# Fitting a nanobody to a gliding motility-associated protein

The surface this nanobody covers is a patch of β-strands bordered by loops, where aromatic and aliphatic side chains lie among polar groups and an acidic glutamate. It belongs to a gliding motility-associated C-terminal domain-containing protein from *Owenweeksia hongkongensis*.

Target sequence, possibly a single domain: MTRILSFLFLVTALVSCIEAKDSTVAPYGIFIPNAFSPNGDGVNDILKPVFPPSTPPLQSYNFEIYDGDLIQVFNTTDTSKAWDGKSSNGKTLPEATYYFNLNGEYVTGEKYEVSGGIALMRP

Starting nanobody: EVQLVESGGGLVQPGGSLRLSCAASGRTSGILQMAWFRQAPGQEREFVAGISVLSGSTLYADSVRGRFTNSRDNSKNTLYLQMNSLRAEDTAVYYCAATRDSVWSTITEESDYDYWGQGTLVTVSS

Structure prediction before any mutation:
Amino acid sequence: MTRILSFLFLVTALVSCIEAKDSTVAPYGIFIPNAFSPNGDGVNDILKPVFPPSTPPLQSYNFEIYDGDLIQVFNTTDTSKAWDGKSSNGKTLPEATYYFNLNGEYVTGEKYEVSGGIALMRP
Amino acid sequence: EVQLVESGGGLVQPGGSLRLSCAASGRTSGILQMAWFRQAPGQEREFVAGISVLSGSTLYADSVRGRFTNSRDNSKNTLYLQMNSLRAEDTAVYYCAATRDSVWSTITEESDYDYWGQGTLVTVSS
Repeated sequence: MTRILSFLFLVTALVSCIEAKDSTVAPYGIFIPNAFSPNGDGVNDILKPVFPPSTPPLQSYNFEIYDGDLIQVFNTTDTSKAWDGKSSNGKTLPEATYYFNLNGEYVTGEKYEVSGGIALMRP
Repeated sequence: EVQLVESGGGLVQPGGSLRLSCAASGRTSGILQMAWFRQAPGQEREFVAGISVLSGSTLYADSVRGRFTNSRDNSKNTLYLQMNSLRAEDTAVYYCAATRDSVWSTITEESDYDYWGQGTLVTVSS
């Protein structure tokens, strides 16, 4: 019994080594807009990640926004909440490049994390 | 552009510890991923440890997991690598690397990084 399990363990370990080094890849095409203009005209006034229909259900969801000094200005764990260009306490934020982090876990146990820049424009 | 300068390398006995530093300067805004790579004589440069600048999430190569700790001080734009329980096979030039673009969590390939330091030598020898 143990020798058969050991042989199978070695074979699976080799396969795992080939594929298991990578972290979460964006296999489902999650999209985060890289710019918006929260001026109240009903167009591009809010920003949130877009999960395509092929995405597994989420176990957890964290969406965070940072300013150029890497100070967090907004965060949410609610997938229905979007960033409107204000800080968590309601202060209107200036035109600048901000940075997001989106992280969490699918119900499958697979984790996701992505970071990037966001241009907040105030025409 | 971005400049990366490593320090803290040296000679250490097996089982010993070293702490490497990587100071980032220049246009550092938008650097979202940093990493350590190493290159032993006659070998390809290999991933050692990575860190997400915003979340602090870390990934380690299997050969260093549990012995090395990657961390970052955002106020100083400095990446650290605490190396404990050093072995002869850890002897290498250690490089700091960074990238500015949007990234999915852990990136372990040399080609994923745009900016590189000149390296610091770590020698583990009795």

Numbering runs sequentially along each chain and follows no antibody scheme. All structures and binding outcomes here are computed predictions, with no experiment behind them.

All three binding loops, CDR1 to CDR3, meet the target in the starting model. Each round makes substitutions in the incumbent, the best design so far.

## Round 1: S105Y and T108N

In CDR3, Ser105 rests against target Glu113, and their backbones share a hydrogen bond. Binder Thr108 has no lasting contact. Applied to this binder, the pair is predicted to be highly detrimental to binding. No reliable pose emerges. Tyrosine may fit poorly here, but its effect cannot be separated from that of T108N.

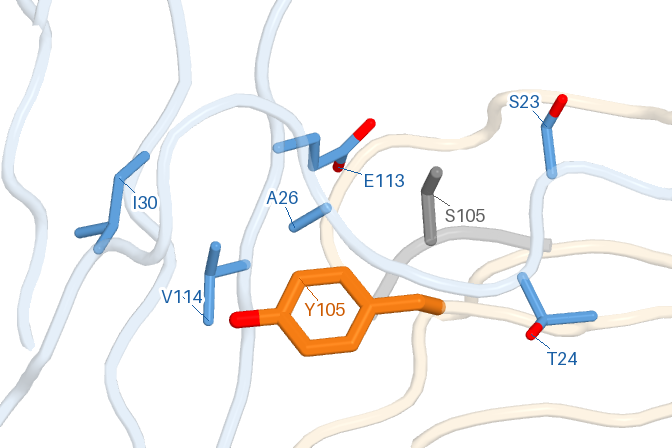
S105Y, with the old side chain gray, the new one orange and target residues, including Thr24, Glu113 and Val114, blue. These views use one predicted model apiece and draw its polar contacts as dashes; the text goes by what most predictions agree on, which may be fewer bonds.

## Round 2: G30N

Gly30 in CDR1 only grazes target Tyr99. The variant's predicted affinity is far lower than the incumbent's, and its placement is uncertain. So faint a contact hardly explains the loss; the loop may need glycine's small size or backbone freedom.

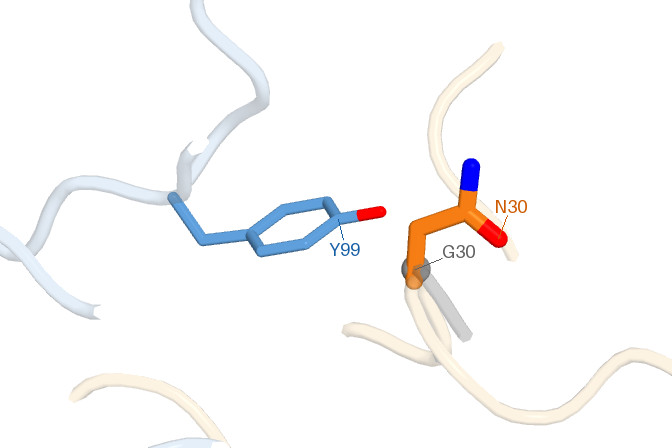
G30N laid onto the earlier pose, beside target Tyr99.

## Round 3: S52H and S55E

Ser52 and Ser55 in CDR2 both hydrogen-bond to target Glu113. Replacing them greatly destabilizes the modelled complex, leaving no dependable arrangement. Small hydroxyl-bearing side chains suit a carboxylate, whereas histidine could crowd it and glutamate could repel it.

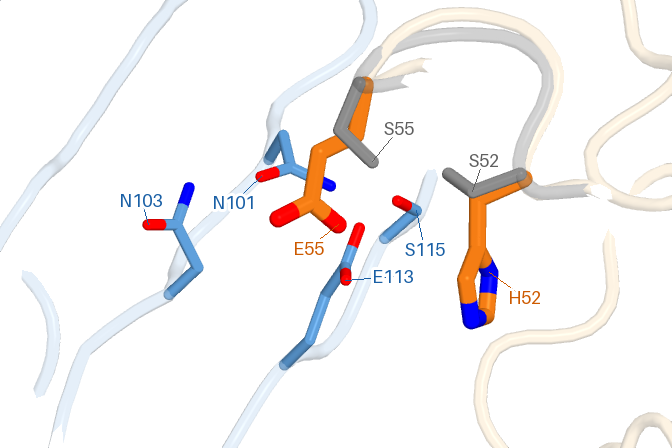
S52H and S55E laid onto the earlier pose, near target Asn101, Asn103, Glu113 and Ser115.

## Round 4: L54F and L59F

Leu54 in CDR2 nestles against target Tyr66, Tyr99 and Asn101, while binder Leu59 makes no consistent contact. Grafting both phenylalanines onto the incumbent is predicted to loosen its grip sharply. The binder cannot be placed with confidence. A rigid ring may not fit leucine's space, though L59F could also contribute.

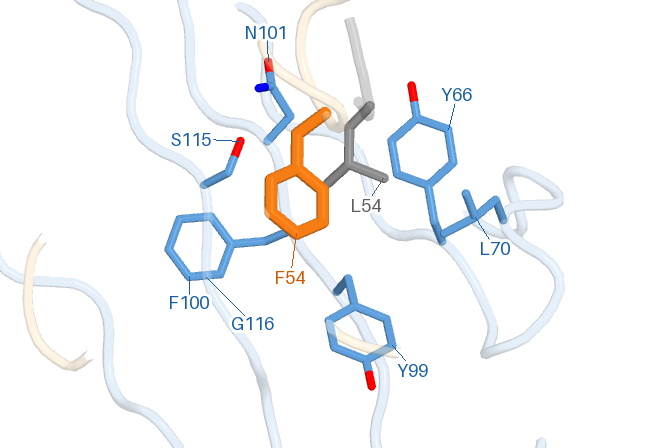
L54F laid onto the earlier pose, among target Tyr66, Tyr99 and Asn101.

## Round 5: S55H and S105H

Binder Ser55 and Ser105 both hydrogen-bond to target Glu113, the latter through its backbone. The histidines are predicted to harm binding severely. No trustworthy pose results, perhaps because one or both rings crowd the glutamate.

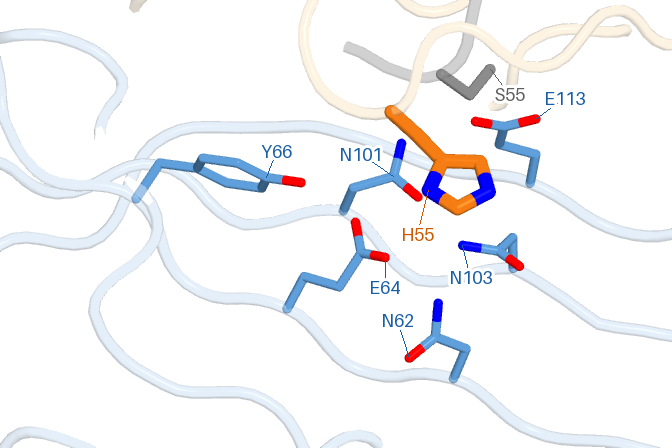
S55H with target Glu64, Tyr66, Asn101 and Glu113.

## Round 6: S105L

Binder Ser105, which packs and pairs backbones with target Glu113, now changes alone. Predicted affinity is higher, and the S105L variant becomes the incumbent.

Leu105 keeps both interactions, as a backbone hydrogen bond does not require serine's hydroxyl. With the same partner as before, the gain has no obvious source, though leucine may cover the glutamate's nonpolar stem better. Tyrosine and histidine came with other substitutions, so their poor showing does not prove that rings are excluded here.

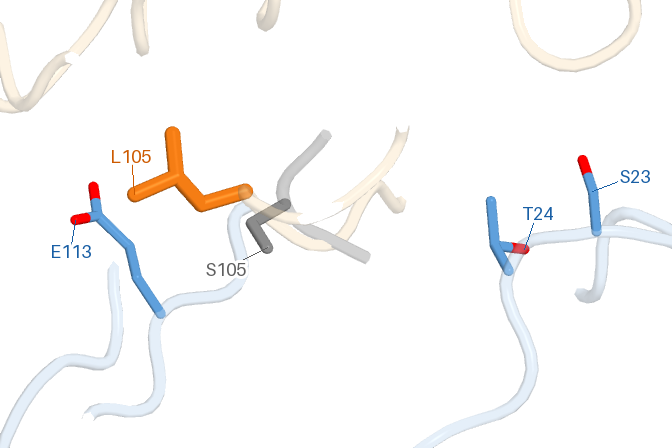
S105L with target Ser23, Thr24 and Glu113.

## Round 7: S57K and R100F

Ser57 is another CDR2 hydrogen-bond partner of target Glu113, while Arg100 in CDR3 has no persistent contact. Together the substitutions strongly destabilize the predicted complex, and its geometry is unresolved. Although lysine complements glutamate in charge, it may be too long to replace serine. Alternatively, Arg100 may support the shape of CDR3.

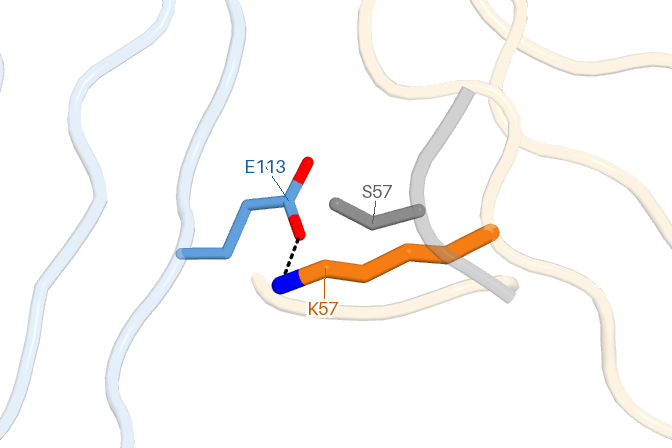
S57K beside target Glu113.

## Round 8: L32G and D114G

Leu32 in CDR1 lies against target Tyr99, Ser115 and Gly116. The binder's Asp114, in CDR3, has no regular target partner. With both glycines, the expected grip is much looser, and no convincing pose appears. Glycine removes leucine's packing surface, and either substitution could make its loop too flexible.

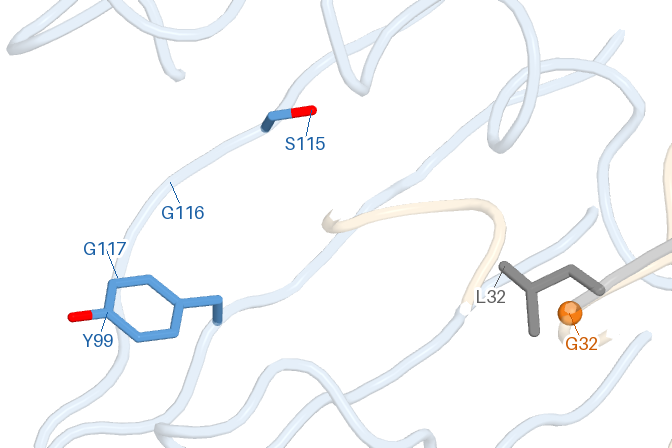
L32G with target Tyr99, Ser115, Gly116 and Gly117.

## Round 9: L54W and D112E

Binder Leu54 contacts target Tyr66, Tyr99 and Asn101, and in this incumbent Asp112 of CDR3 hydrogen-bonds to target Ser23. The pair is predicted to be very damaging to binding, with no secure placement. As in round 4, an aromatic at position 54 may be too bulky, but again a second substitution clouds the inference.

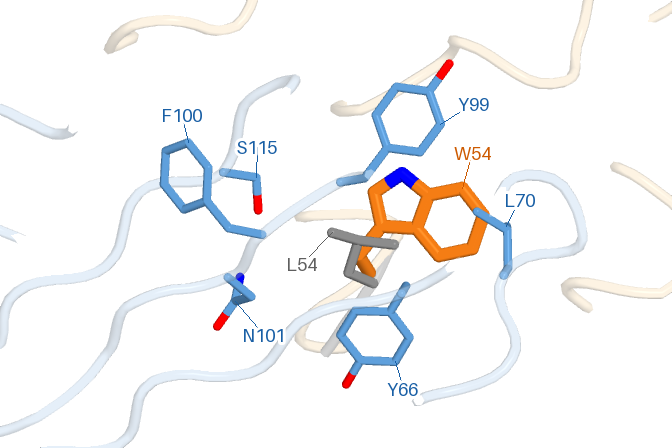
L54W laid onto the earlier pose, among target Tyr66, Leu70, Tyr99 and Asn101.

## Round 10: S102R and D114Q

In CDR3, Ser102 merely brushes target Ser115 and Gly116, and binder Asp114 has no sustained contact. Computed affinity rises above the incumbent's, so both substitutions are carried forward with S105L.

Arg102 hydrogen-bonds to the backbone of target Ile32 and packs against target Ile32 and Phe100. Arginine suits such a site, since its long stem can lie on nonpolar groups while its tip donates a hydrogen bond. These contacts plausibly explain the gain. Binder Gln114 still does not engage the target, but an indirect contribution cannot be excluded.

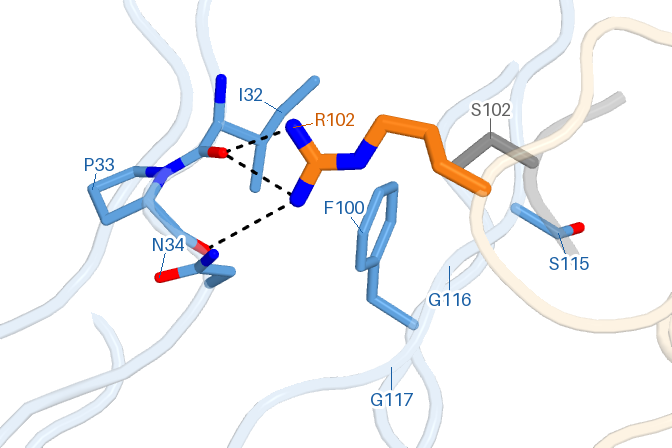
S102R with target Ile32, Pro33, Asn34 and Phe100.

## Round 11: V103T

Val103 in CDR3 shares a backbone hydrogen bond with target Ser115. Threonine destabilizes the modelled complex, though less drastically than the earlier losses.

The backbone bond survives, but target Tyr99 loses its hydrogen bond from binder Ser29 and its packing with binder Leu54, which gains contact with target Leu70. Exchanging a methyl for a hydroxyl may therefore alter how the other loops sit.

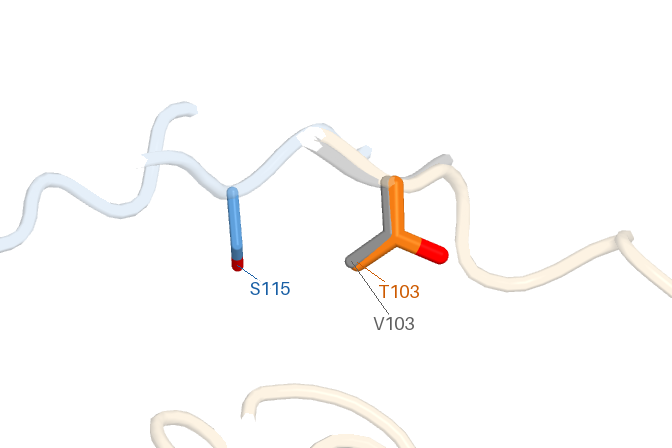
V103T beside target Ser115.

## Round 12: L32I and R102F

Binder Leu32 covers target Tyr99, Ser115 and Gly116, while binder Arg102 reaches target Ile32 and Phe100. Grafting on this pair greatly weakens the predicted grip, and the pose becomes uncertain. Phenylalanine's side chain cannot make arginine's hydrogen bond, and isoleucine's branching may disturb packing; either could be responsible.

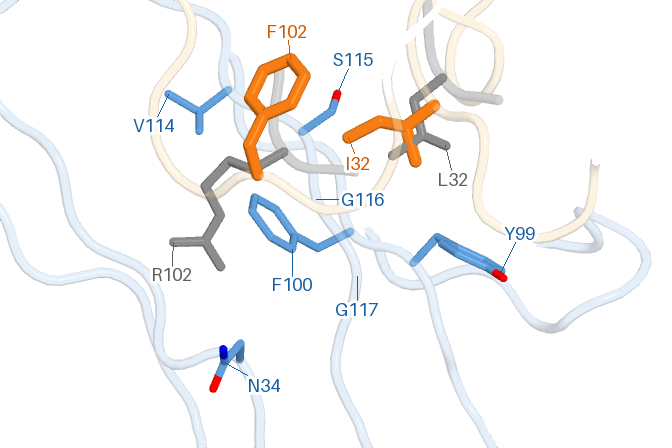
L32I and R102F with target Tyr99, Phe100, Ser115 and Gly116.

## Round 13: G30L and W104V

Binder Gly30 lightly touches target Tyr99, and Trp104 in CDR3 spreads across target Pro27, Ile30, Glu113 and Val114. These substitutions are predicted to impair binding heavily, and no credible pose is found. Valine probably cannot span tryptophan's surface, although round 2 suggests that losing Gly30 could suffice.

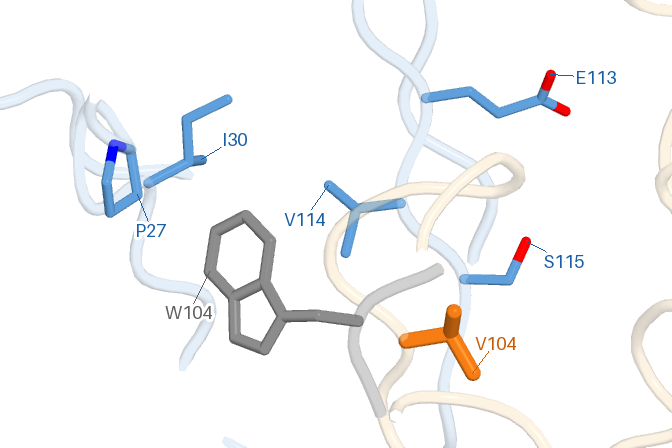
W104V with target Pro27, Ile30, Glu113 and Val114.

## Round 14: R102F and W104H

Binder Arg102 engages target Ile32 and Phe100, while binder Trp104 covers the patch around target Ile30 and Val114. Changing both leaves the computed complex far less stable.

The binder shifts. Its Phe102 packs against target Glu113 and Ser115 and pairs backbones with the latter, while its His104 pairs backbones with Glu113. In the incumbent, those bonds belong to binder positions 103 and 105, which suggests that CDR3 slips by one residue. Binder Ser29 also loses its bond to target Tyr99, and binder Leu54 picks up target Leu70. The replaced side chains may together hold the loop in register.

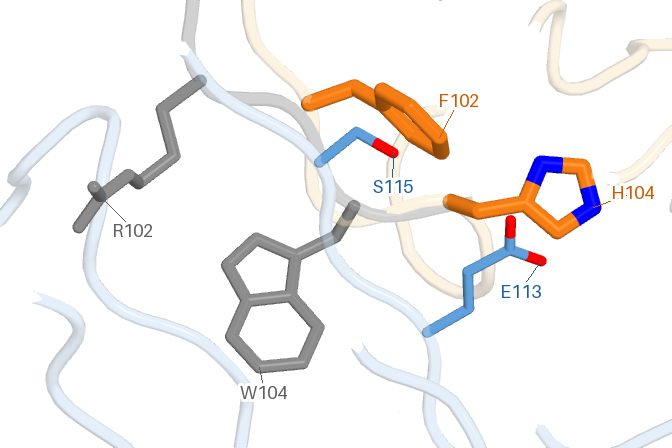
R102F and W104H with target Glu113 and Ser115, the old binder laid onto the new pose.

## Round 15: L54R

Binder Leu54, seated against target Tyr66, Tyr99 and Asn101, changes alone. Predicted affinity falls far below the incumbent's, with no well-defined pose. Arginine, phenylalanine and tryptophan are all larger than leucine, so limited room would fit every variant tried here. Burying a charge may add to the cost.

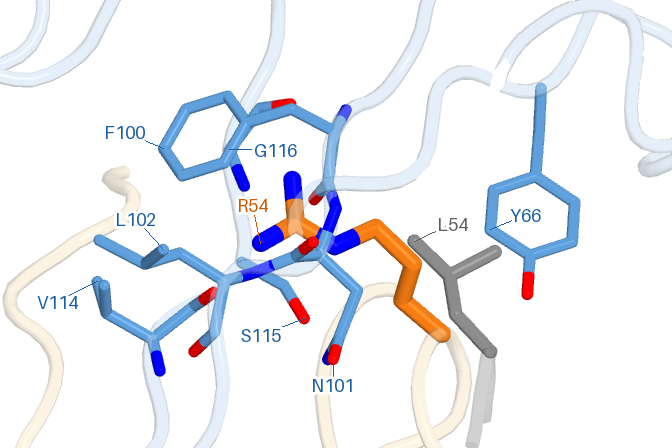
L54R laid onto the earlier pose, near target Tyr66, Phe100 and Asn101.

## The resulting design

The best design is that of round 10, carrying S102R, S105L and D114Q. It is predicted to bind far better than the start, although confidence in its interface is only moderate.

Final nanobody: EVQLVESGGGLVQPGGSLRLSCAASGRTSGILQMAWFRQAPGQEREFVAGISVLSGSTLYADSVRGRFTNSRDNSKNTLYLQMNSLRAEDTAVYYCAATRDRVWLTITEESDYQYWGQGTLVTVSS

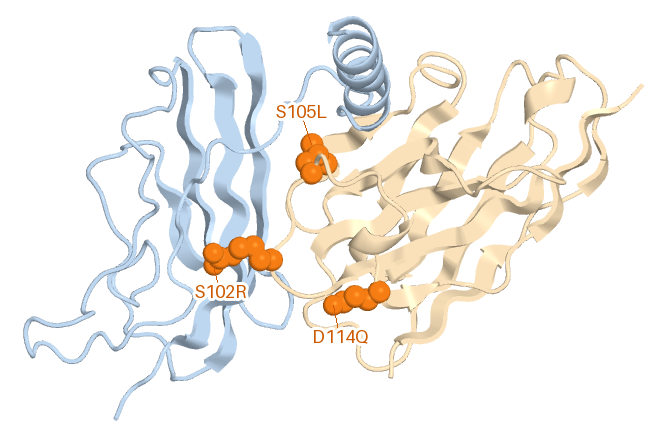
The final complex, with the target pale blue, the binder pale orange and the side chains changed by S102R, S105L and D114Q as orange spheres.

## What this target wants

The predictions favor a CDR3 whose backbone at positions 103 and 105 pairs with target Ser115 and Glu113, with valine preferred to threonine at 103 and leucine to serine at 105. Alongside these, they favor a long hydrogen-bond donor, Arg102, reaching target Ile32 and Phe100, and a broad aromatic, Trp104, over target Pro27, Ile30 and Val114.

In the other loops, the favored binder surrounds target Glu113 with small hydroxyls at 52, 55 and 57, sets leucines at 32 and 54 against target Tyr99, and hydrogen-bonds to that tyrosine through Ser29.

The clearest things to avoid are asparagine in place of Gly30, arginine at 54 and threonine at 103, each tested alone. The predictions also disfavor aromatics at 54, larger replacements for the CDR2 serines, and the changes tried at Leu32, Arg102 and Trp104, but that evidence comes only from paired substitutions.